# A nanobody against Saccharomyces acyl-CoA-binding protein 2

Target, acyl-CoA-binding protein 2: MVSQLFEEKAKAVNELPTKPSTDELLELYGLYKQATVGDNDKEKPGIFNMKDRYKWEAWEDLKGKSQEDAEKEYIAYVDNLIAKYSS

Starting nanobody, numbered sequentially: QVQLQESGGGLVQAGGSLRLSCAASGSLSSLDAMGWYRQAPGKQRELVAAISSGGDTEYANSVKGRFTISRDNAANTVYLQMNSLKPEDTAVYYCNVQKLLRGLGIASYWGQGTQVTVSS

Backbone model:
Amino acid sequence: MVSQLFEEKAKAVNELPTKPSTDELLELYGLYKQATVGDNDKEKPGIFNMKDRYKWEAWEDLKGKSQEDAEKEYIAYVDNLIAKYSS
Amino acid sequence: QVQLQESGGGLVQAGGSLRLSCAASGSLSSLDAMGWYRQAPGKQRELVAAISSGGDTEYANSVKGRFTISRDNAANTVYLQMNSLKPEDTAVYYCNVQKLLRGLGIASYWGQGTQVTVSS
């Protein structure tokens, strides 16, 4: 179960004035799923389901990371993005 | 802007072979996914084969072991080697290529289609 701080950071990152890069969006997605669900338990999407396939890989790359550690990393990563894009 | 040029279709006897090619032109540096769909009269368009930029491949069950997809990344060209052709393979074959855009957007481009007819 993720913290209230995690939920607040998830909301804050959606309110950024500049949309994050593709790599940043994938990192956010992977950490979010690892924190909220744990290890990836979904089958790899097909080649022409390309967006879902990249998202799946971003989550798969975090396999073995604890939900607690993923939450901490997510919060830190969002803080970095807020600092990068807020001004 | 992307343009696709398909070639290699035609009429062939059952048991024969054809090689389709699809060259993507334009200012794209690379494409993330390439492949073919086919559509027979009165049927829905179906995936035949796909290949990723990393070389992963995917085939419809009906063509496994008979068709081979490959790509030349430098030329942005995808090939479909079709062996042991059957009348059931008769269809218009459409090239499809896709590119991942910033923000996880997807650009998808379709060829005009090339007819493959397999006679008994």

The structures and the effects on binding all come from computation, not measurement.

## Round 1: Gly35→Arg

The predicted effect of Gly35→Arg, in the nanobody's CDR1, is strongly negative. Gly35 only grazes the target's Phe48, and the arginine variant cannot be placed reliably on the target. There may be no room for a long, charged side chain beside that ring.

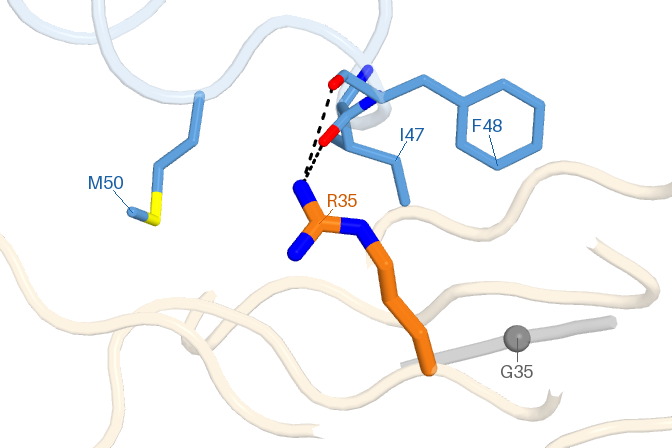
Gly35→Arg near target Ile47, Phe48 and Met50, with the old residue gray, the new one orange and target residues blue. Dashes in these pictures mark polar contacts in a single prediction; the text goes by what most predictions agree on, which may be fewer bonds.

## Round 2: Gly35→Ser and Leu100→Lys

Pairing Gly35→Ser with Leu100→Lys in CDR3 has a strongly negative predicted effect. Leu100 rests against the target's Met50 and Tyr54, whereas the variant yields no trustworthy complex. Lysine's charge may suit that nonpolar patch poorly, though serine could also be responsible.

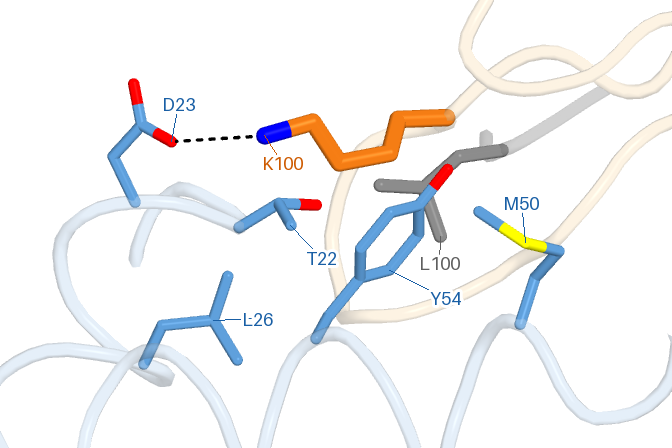
Leu100→Lys among target Thr22, Leu26, Met50 and Tyr54.

## Round 3: Ala50→Phe

For Ala50→Phe in CDR2, the prediction is strongly negative. Alanine's methyl group fits against the target's Ile47 and Phe48, and with phenylalanine no dependable binding mode emerges. The ring probably overfills this space.

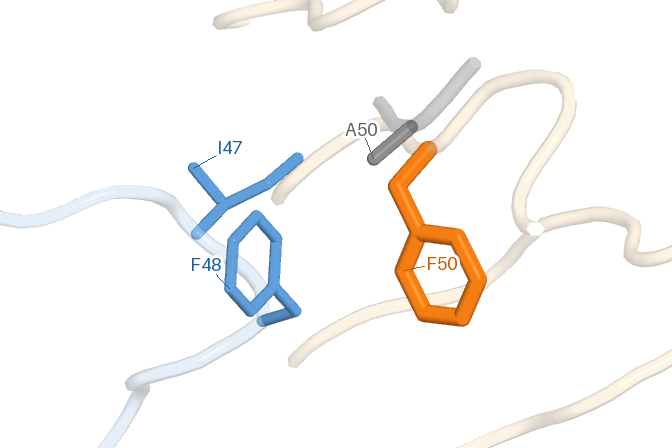
Ala50→Phe beside target Ile47 and Phe48.

## Round 4: Leu101→Tyr and Leu104→Gly

The CDR3 mutations Leu101→Tyr and Leu104→Gly have a negative predicted effect. Leu104 nestles among the target's Thr22, Leu25, Leu26 and Lys51, while glycine offers only a backbone hydrogen bond to Lys51. Both mutated positions lose their backbone bonds to Thr22, and the binder's Arg102 releases target Lys19 and Ser21. Removing a hydrophobic anchor may unsettle the loop, although the tyrosine's share is unknown.

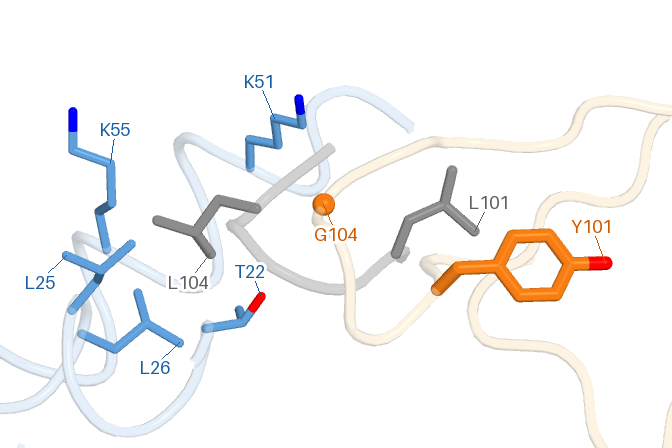
Leu101→Tyr and Leu104→Gly near target Thr22, Leu25, Leu26 and Lys51.

## Round 5: Asp32→Gly and Ile106→Thr

With Asp32→Gly in CDR1 and Ile106→Thr in CDR3, the predicted effect is roughly neutral, and neither is kept. Position 32 loses its hydrogen bond to the target's Tyr54, and contact with Met50 and Lys51 fades. New contacts from binder Ala33 and Glu58 to target Ile47 and Gly46, respectively, may compensate.

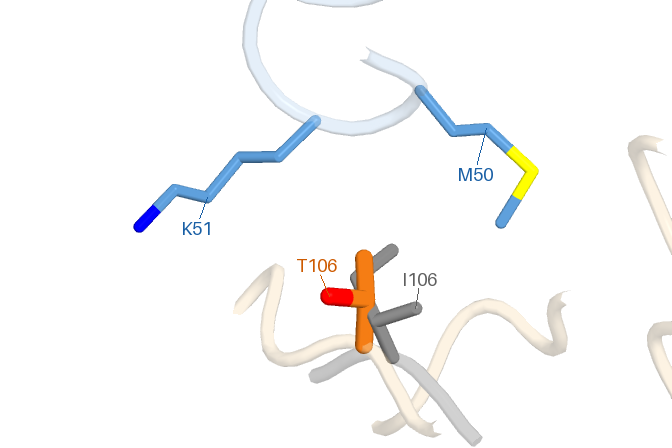
Ile106→Thr beside target Met50 and Lys51.

## Round 6: Ala50→Arg and Leu104→Ala

Combining Ala50→Arg and Leu104→Ala gives a strongly negative prediction. No reliable complex is found. Arginine plausibly crowds the target's Ile47 and Phe48, while alanine would fill less of the hollow by Leu25 and Leu26.

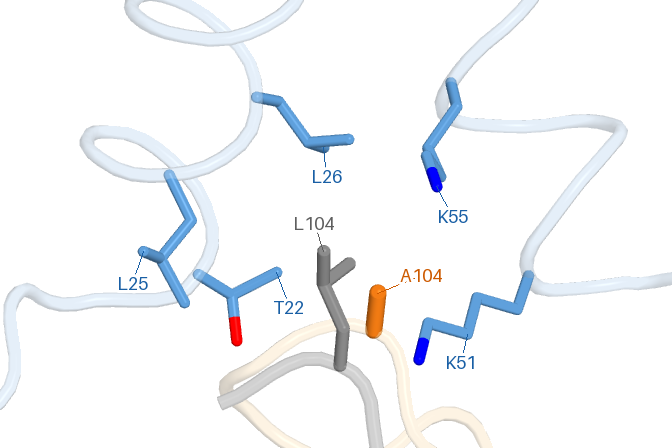
Leu104→Ala, overlaid on the earlier pose, near target Thr22, Leu25, Leu26 and Lys51.

## Round 7: Leu31→Arg and Gln98→Lys

Leu31→Arg in CDR1 and Gln98→Lys in CDR3 have a positive predicted effect, and this variant replaces the starting design as the current lead. Leu31 has no consistent partner, but arginine forms a salt bridge with the target's Asp23, lies against Tyr54 and bonds to it through the backbone. Lys98 preserves glutamine's contacts with target Phe48 and Met50.

Meanwhile, binder Asp32 loses its hold on Met50 and Tyr54, and Ser52 eases away from target Ile47. The new charge pair is a likely source of the gain, but neither mutation is tested alone.

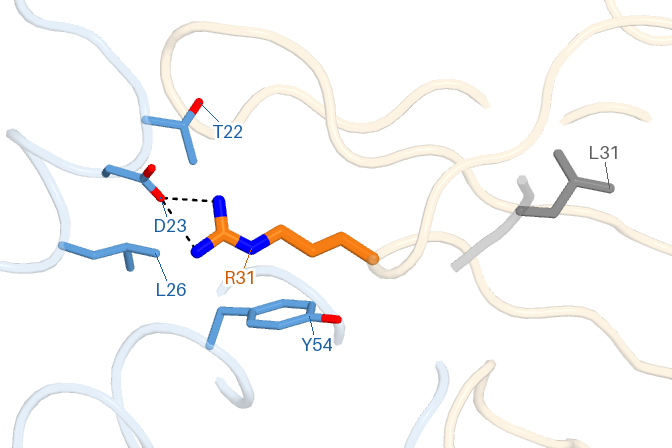
Leu31→Arg near target Asp23 and Tyr54, with the old binder overlaid on the new pose.

## Round 8: Met34→Lys and Ile51→Phe

The predicted effect of Met34→Lys in CDR1 with Ile51→Phe in CDR2 is strongly negative. The original residues merely brush the target's Phe48 and Ile47, and the variant's placement is uncertain. Both positions usually face a nanobody's core, so added charge or bulk may disturb the fold.

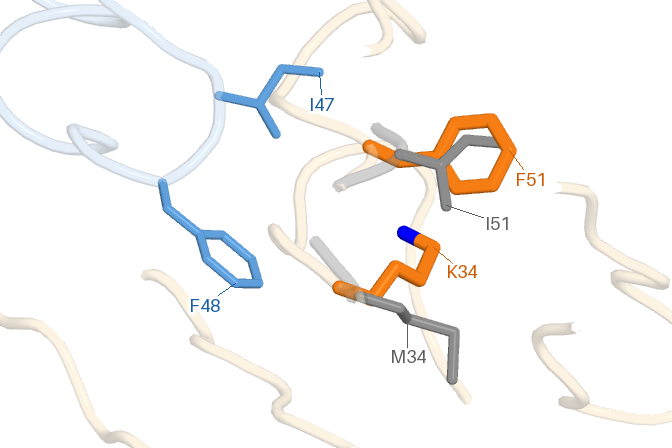
Met34→Lys and Ile51→Phe, overlaid on the earlier pose, near target Ile47 and Phe48.

## Round 9: Arg102→Ile and Gly103→Leu

In CDR3, Arg102→Ile and Gly103→Leu produce a negative predicted effect. Arg102 hydrogen-bonds to the backbone of the target's Lys19 and leans on Ser21, whereas isoleucine hardly reaches Thr22. Leu103 retains the backbone bond to Thr22, which suggests that the cost lies at position 102, without excluding leucine's bulk.

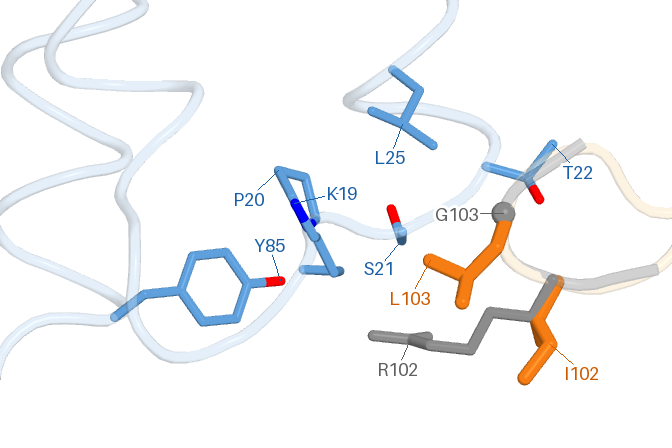
Arg102→Ile and Gly103→Leu along target Lys19, Pro20, Ser21 and Thr22.

## Round 10: Asp56→Trp and Arg102→Thr

For Asp56→Trp in CDR2 together with Arg102→Thr, the prediction is negative. Tryptophan exchanges salt bridges to the target's Lys44 and Arg53 for nonpolar contact with Ile47, and the short threonine loses Lys19 and Ser21. The added hydrophobic surface apparently cannot repay these losses.

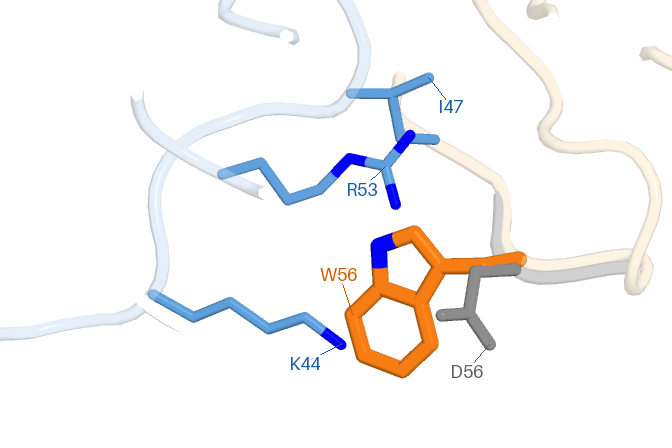
Asp56→Trp near target Lys44, Ile47 and Arg53.

## Round 11: Ser52→Phe and Thr57→Val

Ser52→Phe and Thr57→Val, both in CDR2, have a strongly negative predicted effect. Where serine skims the target's Ile47, phenylalanine meets Ile47, Met50, Arg53 and Tyr54, while position 57 stays peripheral. These richer contacts do not explain the decline.

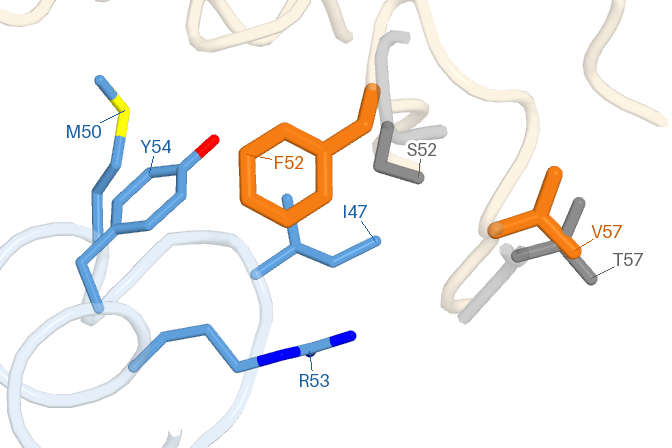
Ser52→Phe and Thr57→Val near target Ile47, Met50, Arg53 and Tyr54.

## Round 12: Asp32→Trp and Asn96→Tyr

Asp32→Trp with Asn96→Tyr in CDR3 leaves the prediction essentially unchanged, so the current lead stands. Trp32 stays at the margin, and Tyr96 contacts the target's Phe48 as asparagine does. Binder Lys98 gains a hydrogen bond to the Phe48 backbone. However, binder Arg31 loses its bond to Tyr54, and Asp56 approaches the target's like-charged Glu57. These changes may cancel.

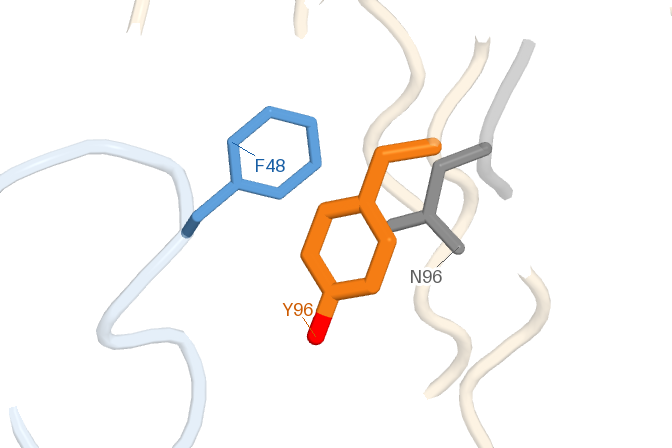
Asn96→Tyr beside target Phe48.

## Round 13: Arg102→Tyr

On its own, Arg102→Tyr has a positive predicted effect and joins the current lead. Tyrosine keeps the hydrogen bond to the target's Lys19 backbone, adds one to the Ser21 backbone and lies across Pro20 and Ser21. The neighbouring binder Gly103 also gains a backbone bond to Lys19. Tyrosine seems to combine the polar reach that isoleucine and threonine lack with a flat face suited to proline.

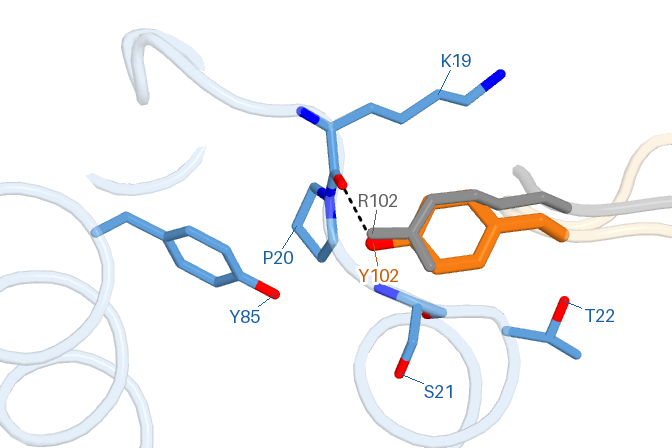
Arg102→Tyr along target Lys19, Pro20 and Ser21.

## Round 14: Ser52→Thr and Asn96→Tyr

The predicted effect of Ser52→Thr with Asn96→Tyr is positive, and both enter the current lead. Threonine, one methyl group larger than serine, settles against the target's Ile47. Tyr96 meets target Phe48, binder Lys98 again bonds to that residue's backbone, and Leu100 regains target Met50. Since Tyr96 is neutral alongside Trp32, the benefit may come from threonine, from the pairing, or from a tyrosine contribution that tryptophan masks.

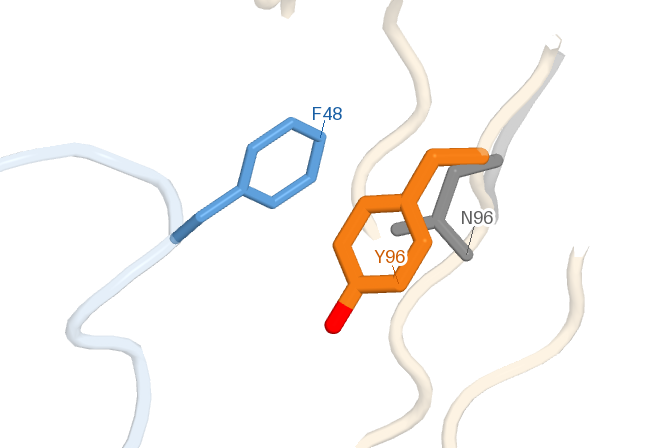
Asn96→Tyr next to target Phe48.

## Round 15: Gly103→Ala

Gly103→Ala is about neutral in the prediction and is not adopted. Alanine keeps the backbone bond to the target's Thr22 but exchanges the one to Lys19 for simple packing, apparently an even trade.

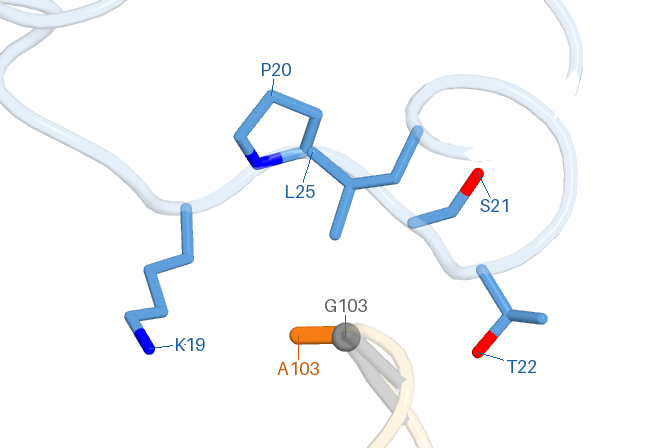
Gly103→Ala near target Lys19, Thr22 and Leu25.

## Round 16: Lys98→Tyr and Leu101→Thr

Together, Lys98→Tyr and Leu101→Thr have a strongly negative predicted effect. Tyr98 retains the target's Met50 but loses both packing and hydrogen bonding with Phe48, while Thr101 preserves the backbone bond to Thr22. Binder Arg31, Leu100 and Ile106 also shed contacts, and Asp56 nears target Glu57. The ring at position 98 is the likelier cause, though it is not tested alone.

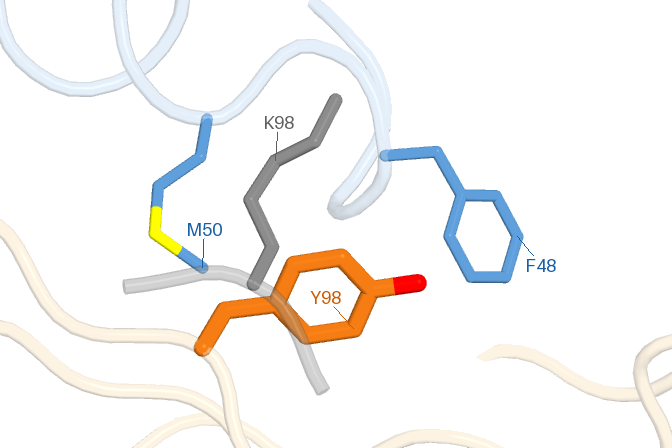
Lys98→Tyr beside target Phe48 and Met50.

## What the target wants

The best design is the round 14 variant, carrying Leu31→Arg, Ser52→Thr, Asn96→Tyr, Gln98→Lys and Arg102→Tyr. Their combined predicted effect relative to the start is strongly positive, and the interface is modelled with confidence.

Final nanobody: QVQLQESGGGLVQAGGSLRLSCAASGSLSSRDAMGWYRQAPGKQRELVAAITSGGDTEYANSVKGRFTISRDNAANTVYLQMNSLKPEDTAVYYCYVKKLLYGLGIASYWGQGTQVTVSS

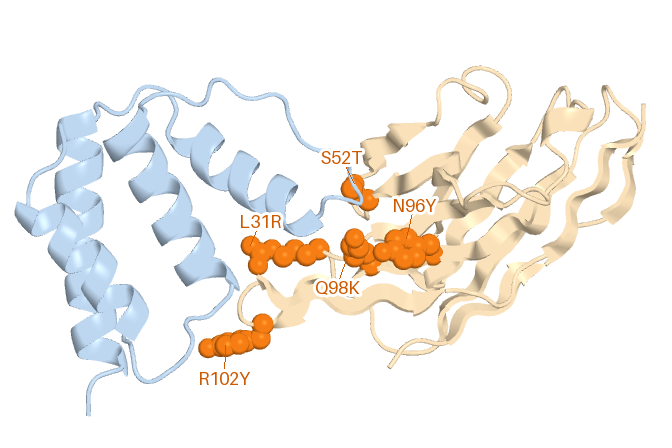
The final complex, with the target pale blue, the binder pale orange and side chains that differ from the start as orange spheres.

The predictions favor a close fit around the target's Ile47, Phe48 and Met50. The binder supplies small side chains at Ala33, Ala50 and Thr52, larger walls at Tyr37, Leu47 and Tyr96, and a flexible hydrogen-bond donor at Lys98. Leu100 covers target Met50 and Tyr54.

Along the target's Lys19 to Leu26, they favor a CDR3 that bonds through its backbone to Thr22, with a hydrophobic anchor at Leu104 and a polar aromatic at Tyr102. Complementary charges complete the interface, with binder Arg31 facing target Asp23 and binder Asp56 facing target Arg53.

They disfavor arginine at binder position 35 and bulk at 50. Paired mutations suggest, less firmly, avoiding large rings at 52 and 98, charge or bulk at 34 and 51, shortened side chains at 102 and 104, and loss of the acid at 56. Extra contact alone does not ensure better predicted binding.